User: The target is an HTH cro/C1-type domain-containing protein from Kocuria.

Target sequence: MAERARLFALNLRAAAGSRTLRELGALTGVDHTALSRILDGHVWPDGYTIARLEVRLGVSLWPPYEE

Starting nanobody, numbered sequentially: QVQLVESGGGPVEAGGSLRLSCAASGRTSSIIYMAWFRQAPGKEREFLSVLKWSSGVSSIADSVKGRFTMSRDPAKITVYLQMNGLKPEDTAVYYCAAIRSGFLTRLRTPSGYDDWGQGTQVTVSS

Predicted starting complex, target first:
């Protein structure tokens, strides 16, 4: 399960592009401290946080691949 | 596969309101996101809103923010588009779409969507 947290963080970095944490927080409505912990792979975000990130960034970030 | 059926379109005068509905059937437990798009004659499909099914969290395109809102009824497996302050430029066929799977899928682009409804016509007269 640590692999999920790392993959999510990589996906979030890719979707965030060159935005600062402050810019990403303003765009997504997720506190910049929480974003920092998620991007470092320290915290697995809850489903509401994941959904806010996804719909505000316009890309899916967490699809466990199903056949 | 999921079948999507839009309803609630029709003629409306400028400044008016409509609520569109999109009912899902089939393998609805596989739905991850649902979205609204529209297509005016001679134009490409335009993204309007997307909702993540599990949470109901949604986002609205800037072009219609403040006028359109998206919501869901999980008991009826239905999403809605509430459209207020309608303008003649909102005249289009409105489509409901769903994503059932995907990795790093673009939510605002039609190519990311697995299932589409037939569309419902909205015509706004001046």

Expert: All structures and outcomes here come from computational predictions of the binding interface, not from measurements.

User: Is binding impaired by Lys52His, in the binder's CDR2?

Expert: Yes, predicted binding is impaired. Lys52 rests against target Ala51 and Glu54 and forms a salt bridge with Glu54. Histidine, shorter and mostly uncharged, probably cannot replace that bridge, and the variant has no reliable pose.

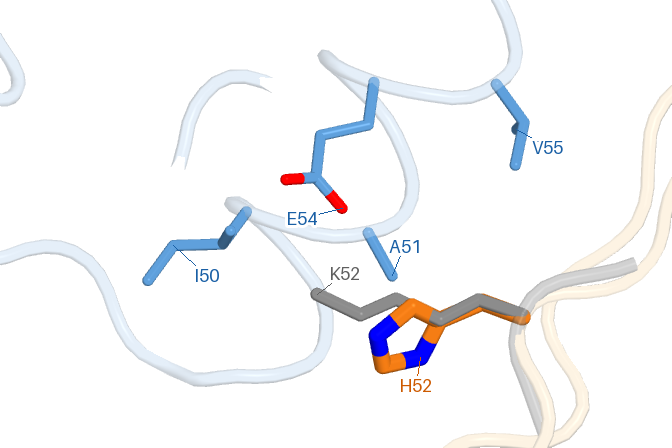
Lys52His near target Ala51 and Glu54, with the old side chain gray, the new one orange and target residues blue. In every panel, a dashed line is a polar contact in that particular model; the text follows the consensus of the predictions, so the two can differ.

User: Would swapping the starting design for Val57Tyr/Thr105Ile, in CDR2 and CDR3, improve binding?

Expert: No, it is a predicted setback. Binder Val57 sits against the target's helical Tyr48, Ala51 and Arg52, while Thr105 hydrogen-bonds to target Ser60. Tyrosine may crowd the helix, but the new pose is uncertain and neither substitution can be singled out.

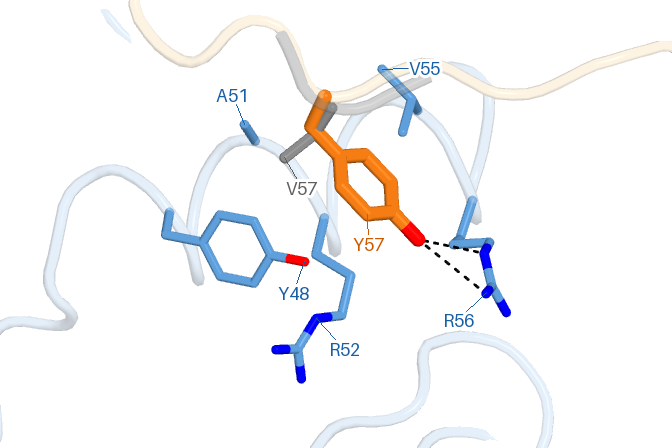
Val57Tyr beside target Tyr48, Ala51 and Arg52.

User: Is Lys52His/Leu107Tyr deleterious to binding?

Expert: Yes, it is predicted to be severely deleterious. Binder Leu107, in CDR3, lies against target Glu54, Gly58 and Val59, and its backbone bonds to that of Gly58. No dependable pose emerges. The loss exceeds that of Lys52His alone, suggesting that tyrosine is too bulky here.

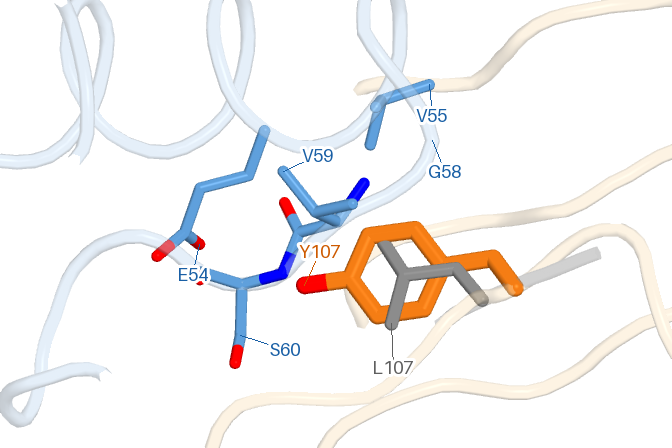
Leu107Tyr near target Glu54, Gly58 and Val59.

User: Could Tyr33Arg, in CDR1, cost the binder some of its grip?

Expert: Yes, the modelled grip loosens sharply. Binder Tyr33 lies against target Glu54 and Ser60 and hydrogen-bonds to Glu54. Arginine could in principle pair with glutamate, yet the pose becomes uncertain, hinting that the ring matters more than added charge.

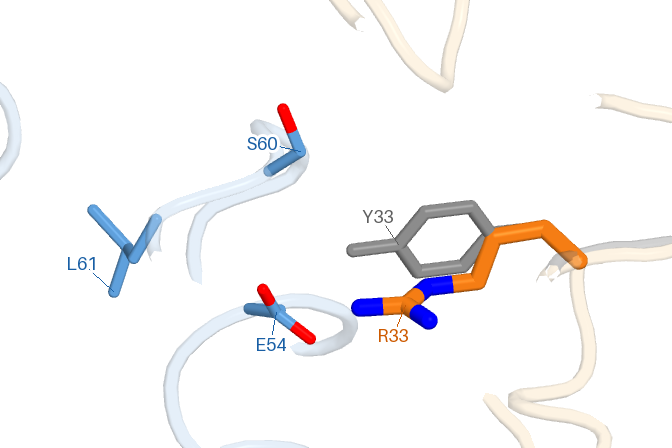
Tyr33Arg, overlaid on the earlier pose, near target Glu54 and Ser60.

User: For the Lys52Tyr variant, which way does binding change?

Expert: Downward: predicted binding deteriorates, with no trustworthy pose. Like histidine, tyrosine probably lacks the positive charge needed opposite target Glu54.

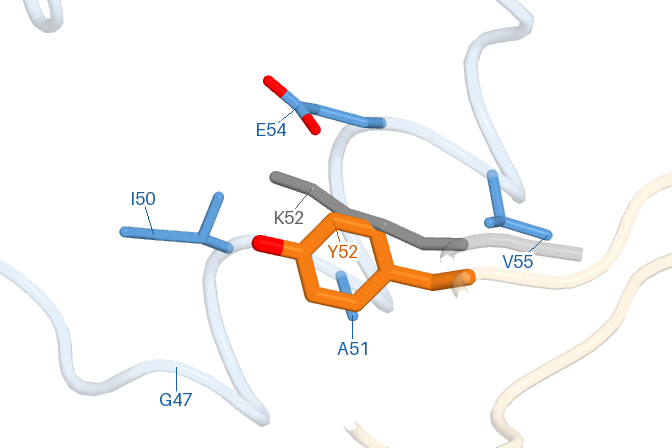
Lys52Tyr beside target Ala51 and Glu54.

User: True or false: Leu104Arg, in CDR3, would boost affinity.

Expert: False; predicted affinity stays about level, so the starting design is retained. Arginine gives up leucine's packing against target Asn11 and Val59 but keeps the backbone hydrogen bond to Ser60. The leucine side chain apparently contributes little.

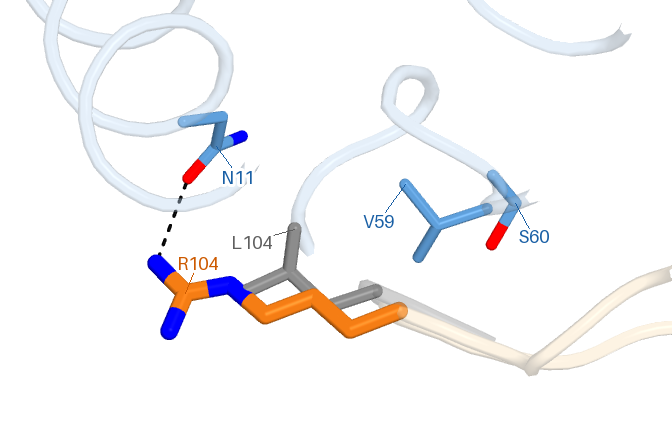
Leu104Arg near target Asn11, Val59 and Ser60.

User: Is binding impaired by Phe103Gly/Leu104Gly, both in CDR3?

Expert: Not at all; predicted binding is enhanced, and this becomes the best design so far. Binder Phe103 only grazes target Asn11 and Ser60, and neither glycine keeps a steady contact. Binder Tyr33 gains a hydrogen bond to Ser60, while Thr105 trades one of its bonds to Ser60 for packing. Shedding bulk may let the loop settle, though neither substitution can take the credit alone.

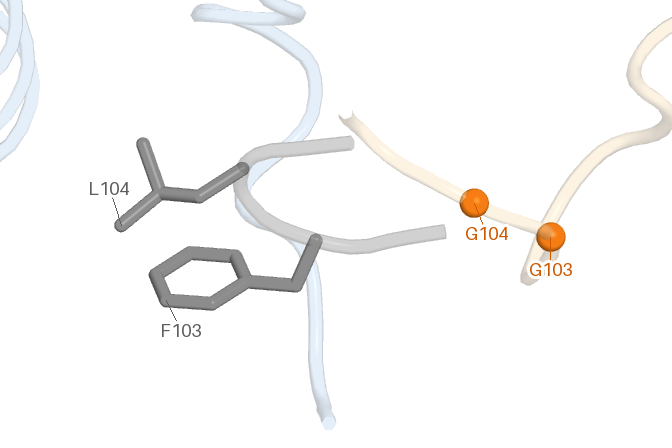
Phe103Gly/Leu104Gly, with the old binder overlaid on the new pose and no target residue near enough to draw.

User: Would swapping the best design so far for Tyr33Asn/Leu107Pro improve binding?

Expert: No, it is a major predicted setback, and the pose is unreliable. Asparagine removes the ring that lies on target Glu54 and Ser60. Proline has no backbone NH, which may disrupt the pairing with target Gly58. Either could be responsible.

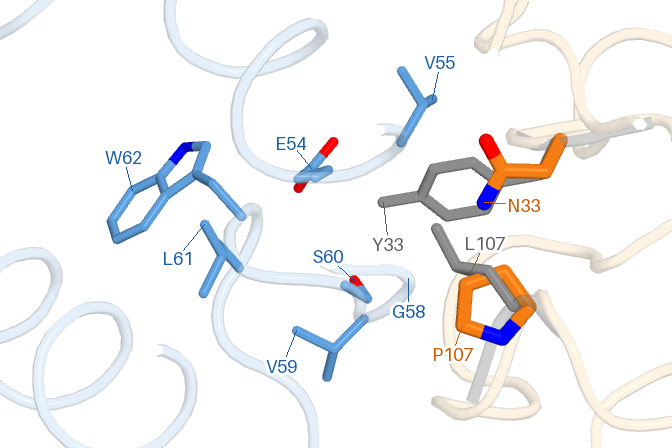
Tyr33Asn/Leu107Pro, overlaid on the earlier pose, near target Glu54, Gly58 and Ser60.

User: Is Leu107Asp deleterious to binding?

Expert: Yes, strongly so in the prediction, which finds no convincing pose. Aspartate replaces the hydrophobic side chain covering target Gly58 and Val59, and its negative charge probably repels target Glu54.

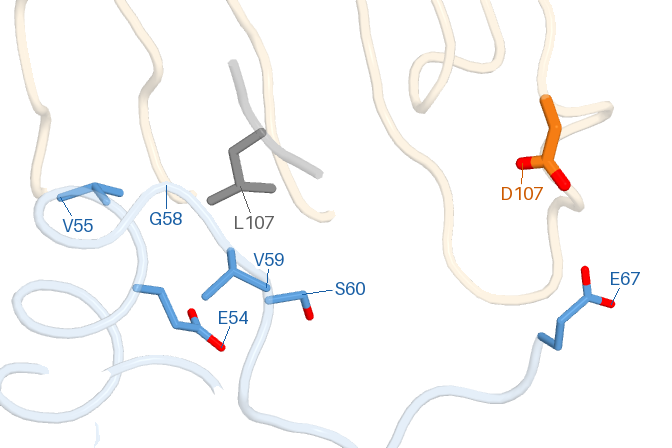
Leu107Asp, overlaid on the earlier pose, near target Glu54, Gly58 and Val59.

User: Could Tyr33Asn alone cost the binder some of its grip?

Expert: Yes, the computed grip loosens greatly, and the pose is in doubt even with Leu107 intact. Asparagine can form hydrogen bonds, but it probably lacks the reach and flat surface that tyrosine offers target Glu54 and Ser60.

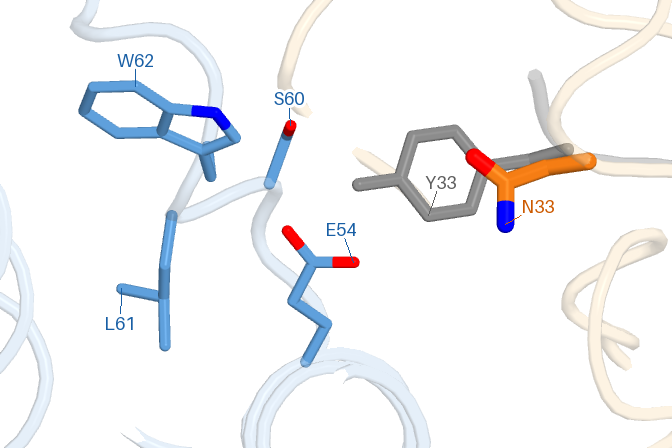
Tyr33Asn near target Glu54 and Ser60.

User: With the two glycines in place, which way does Lys52His move binding?

Expert: Downward: binding is expected to deteriorate. His52 still touches target Ala51 but loses the packing and salt bridge with Glu54. Binder Tyr33 also loses its packing on Glu54 and its bond to target Ser60, so the lysine seems to support the surrounding contacts too.

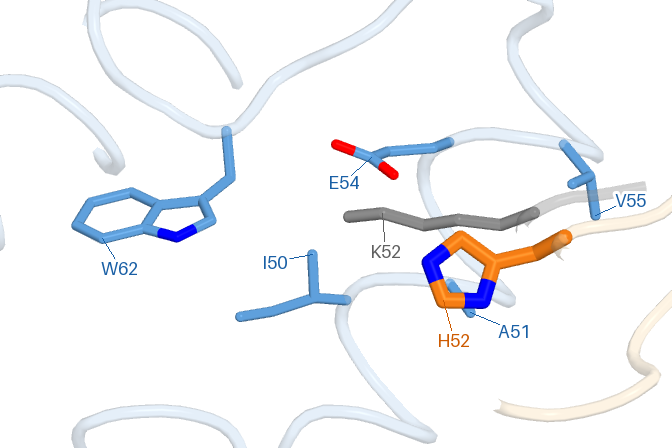
Lys52His beside target Ala51, Glu54 and Trp62.

User: True or false: Arg108Phe, in CDR3, would boost affinity.

Expert: True, predicted affinity goes up, making this the best design so far. Arginine touches target Gly58 and hydrogen-bonds to the backbone of Val55 and Arg56. Phenylalanine gives up those bonds and lies against Leu57 and Gly58. Hydrophobic contact seems to suit this helix end, and removing a positive charge near target Arg56 may also help.

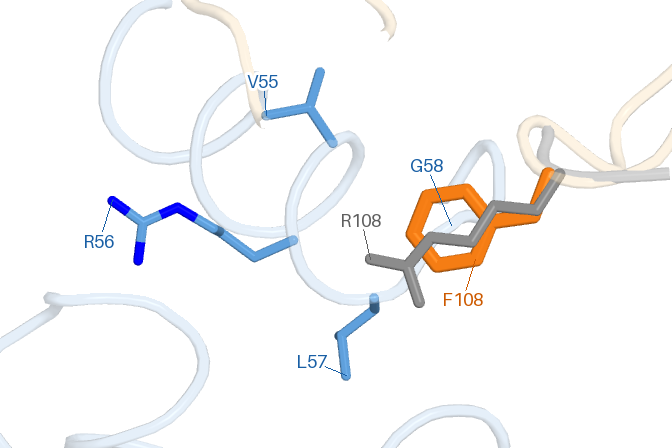
Arg108Phe beside target Val55, Arg56, Leu57 and Gly58.

User: Is binding impaired by Ser54Asp, in the binder's CDR2?

Expert: No, predicted binding is preserved, though the substitution is not carried forward. The serine merely brushes target Glu67, and aspartate makes no lasting contact, so this position appears peripheral.

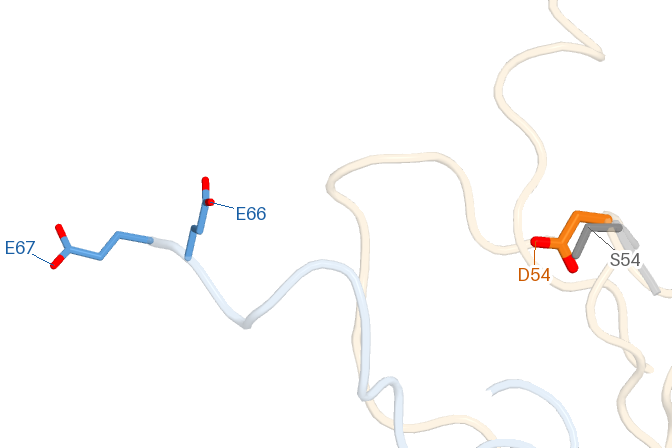
Ser54Asp near target Glu66 and Glu67.

User: Would swapping the best design so far for Tyr33Phe/Phe108Leu improve binding?

Expert: No, it is a lateral change in the prediction and is not kept. Binder Phe33 retains the packing on target Glu54 and Ser60 without the hydrogen bonds, and Leu108 touches Gly58 but not Leu57. Binder Lys52 gains a bond to the backbone of target Trp62, while binder Ser59 loses one to the backbone of target Val55. The ring at 33 seems more important than its hydroxyl, although the two substitutions could offset each other.

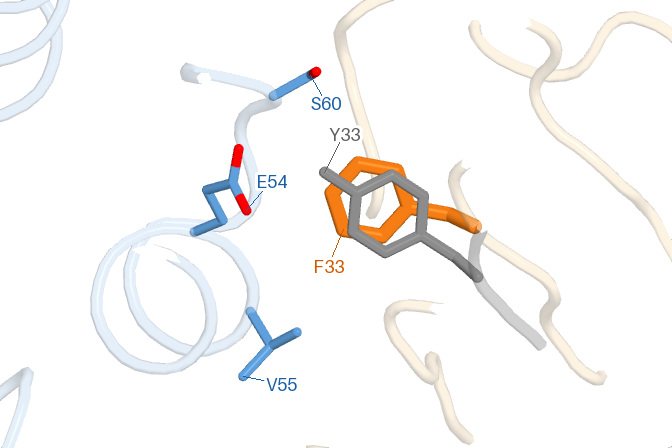
Tyr33Phe near target Glu54 and Ser60.

User: Is Leu107Glu deleterious to binding?

Expert: Yes, it is computed to be highly deleterious, leaving no credible pose. Despite its extra length over aspartate, glutamate likewise puts an acid near target Glu54, where leucine's nonpolar packing seems to be needed.

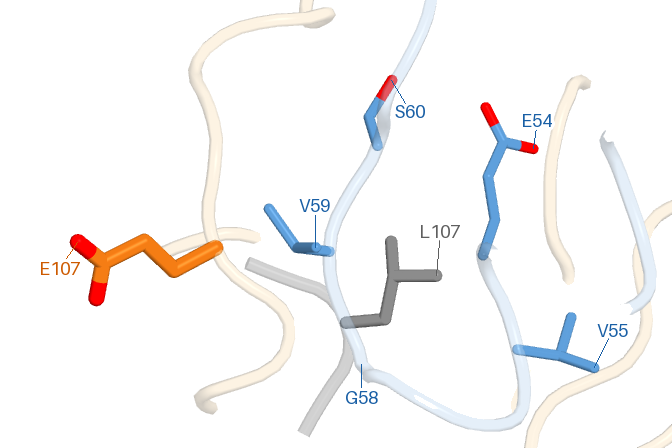
Leu107Glu, overlaid on the earlier pose, near target Glu54, Gly58 and Val59.

User: Could Lys52Tyr cost the best design so far some of its grip?

Expert: Yes, the predicted grip loosens markedly, and the pose is again uncertain. The CDR3 changes apparently cannot make up for losing the salt bridge to target Glu54.

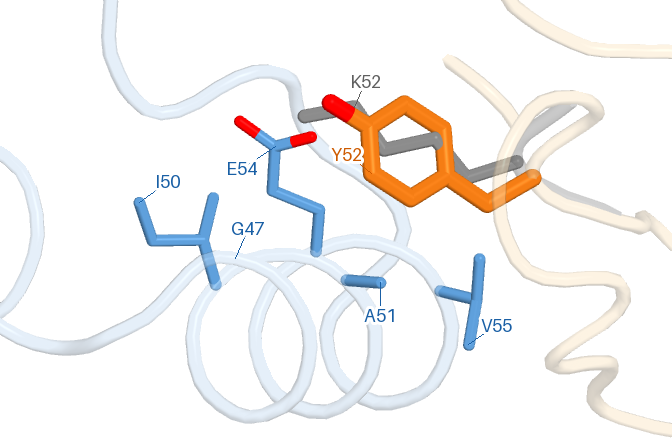
Lys52Tyr near target Ile50, Ala51 and Glu54.

User: For Arg106Pro, in CDR3, which way does binding change?

Expert: Upward: predicted binding improves greatly, giving a new best design so far. Like the arginine, proline only skims target Gly58 and Val59, so the gains lie nearby. Binder Gly103 now makes backbone hydrogen bonds to target Ser60 and Trp62, and Gly104 pairs with the backbone of Ser60, although Thr105 loses its packing there. Proline's rigidity probably holds the loop in a shape that matches the target's backbone.

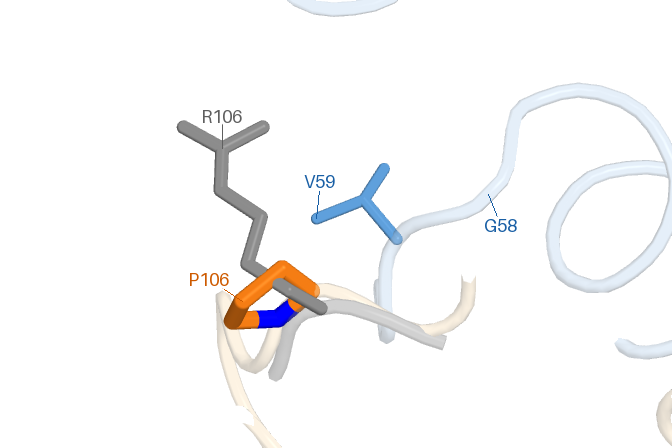
Arg106Pro beside target Gly58 and Val59.

User: True or false: Gly103Leu would boost affinity.

Expert: False; predicted affinity drops steeply. Leucine gains packing against target Asn11 and Leu61 but forfeits the backbone bonds to Ser60 and Trp62. Glycine's small size and flexibility probably permit that close approach.

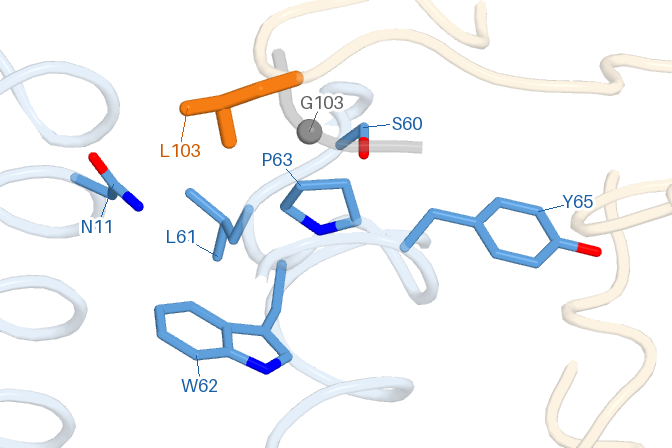
Gly103Leu near target Asn11, Ser60, Leu61 and Trp62.

User: Which design is best overall, and what does this target want from a binder?

Expert: The best carries Phe103Gly/Leu104Gly/Arg106Pro/Arg108Phe. It has a confidently modelled interface and is predicted to bind far better than the starting design.

Its sequence is: QVQLVESGGGPVEAGGSLRLSCAASGRTSSIIYMAWFRQAPGKEREFLSVLKWSSGVSSIADSVKGRFTMSRDPAKITVYLQMNGLKPEDTAVYYCAAIRSGGGTPLFTPSGYDDWGQGTQVTVSS

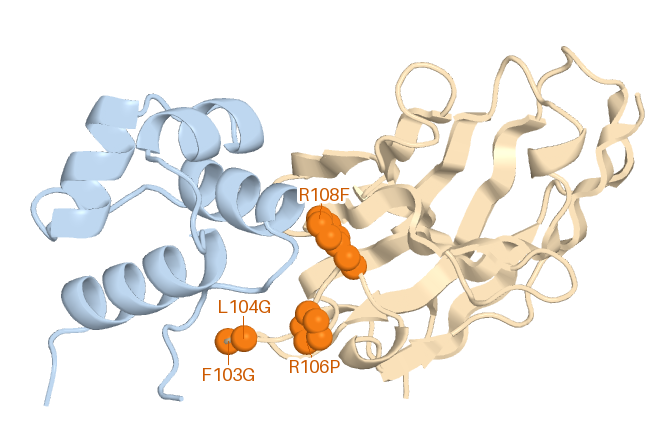
The whole final complex, with the target pale blue, the binder pale orange and side chains that differ from the start as orange spheres.

The predictions favor a binder that surrounds target Glu54 with three side chains: lysine at 52 for the salt bridge, an aromatic ring at 33 and leucine at 107. Binder Val50, Val57 and Ser59 cover the same helix, though none is varied alone.

Along the target loop from Gly58 to Trp62, the predictions favor backbone pairing, made by binder Gly103, Gly104, Thr105 and Leu107 and apparently organized by Pro106. At 108 they favor a hydrophobic residue, with phenylalanine resting on target Val55, Leu57 and Gly58 in the final design.

They disfavor histidine or tyrosine at binder position 52, arginine or asparagine at 33, and acids or probably tyrosine at 107. Bulk at 103 is also best avoided, since the added packing there comes at the cost of backbone hydrogen bonds.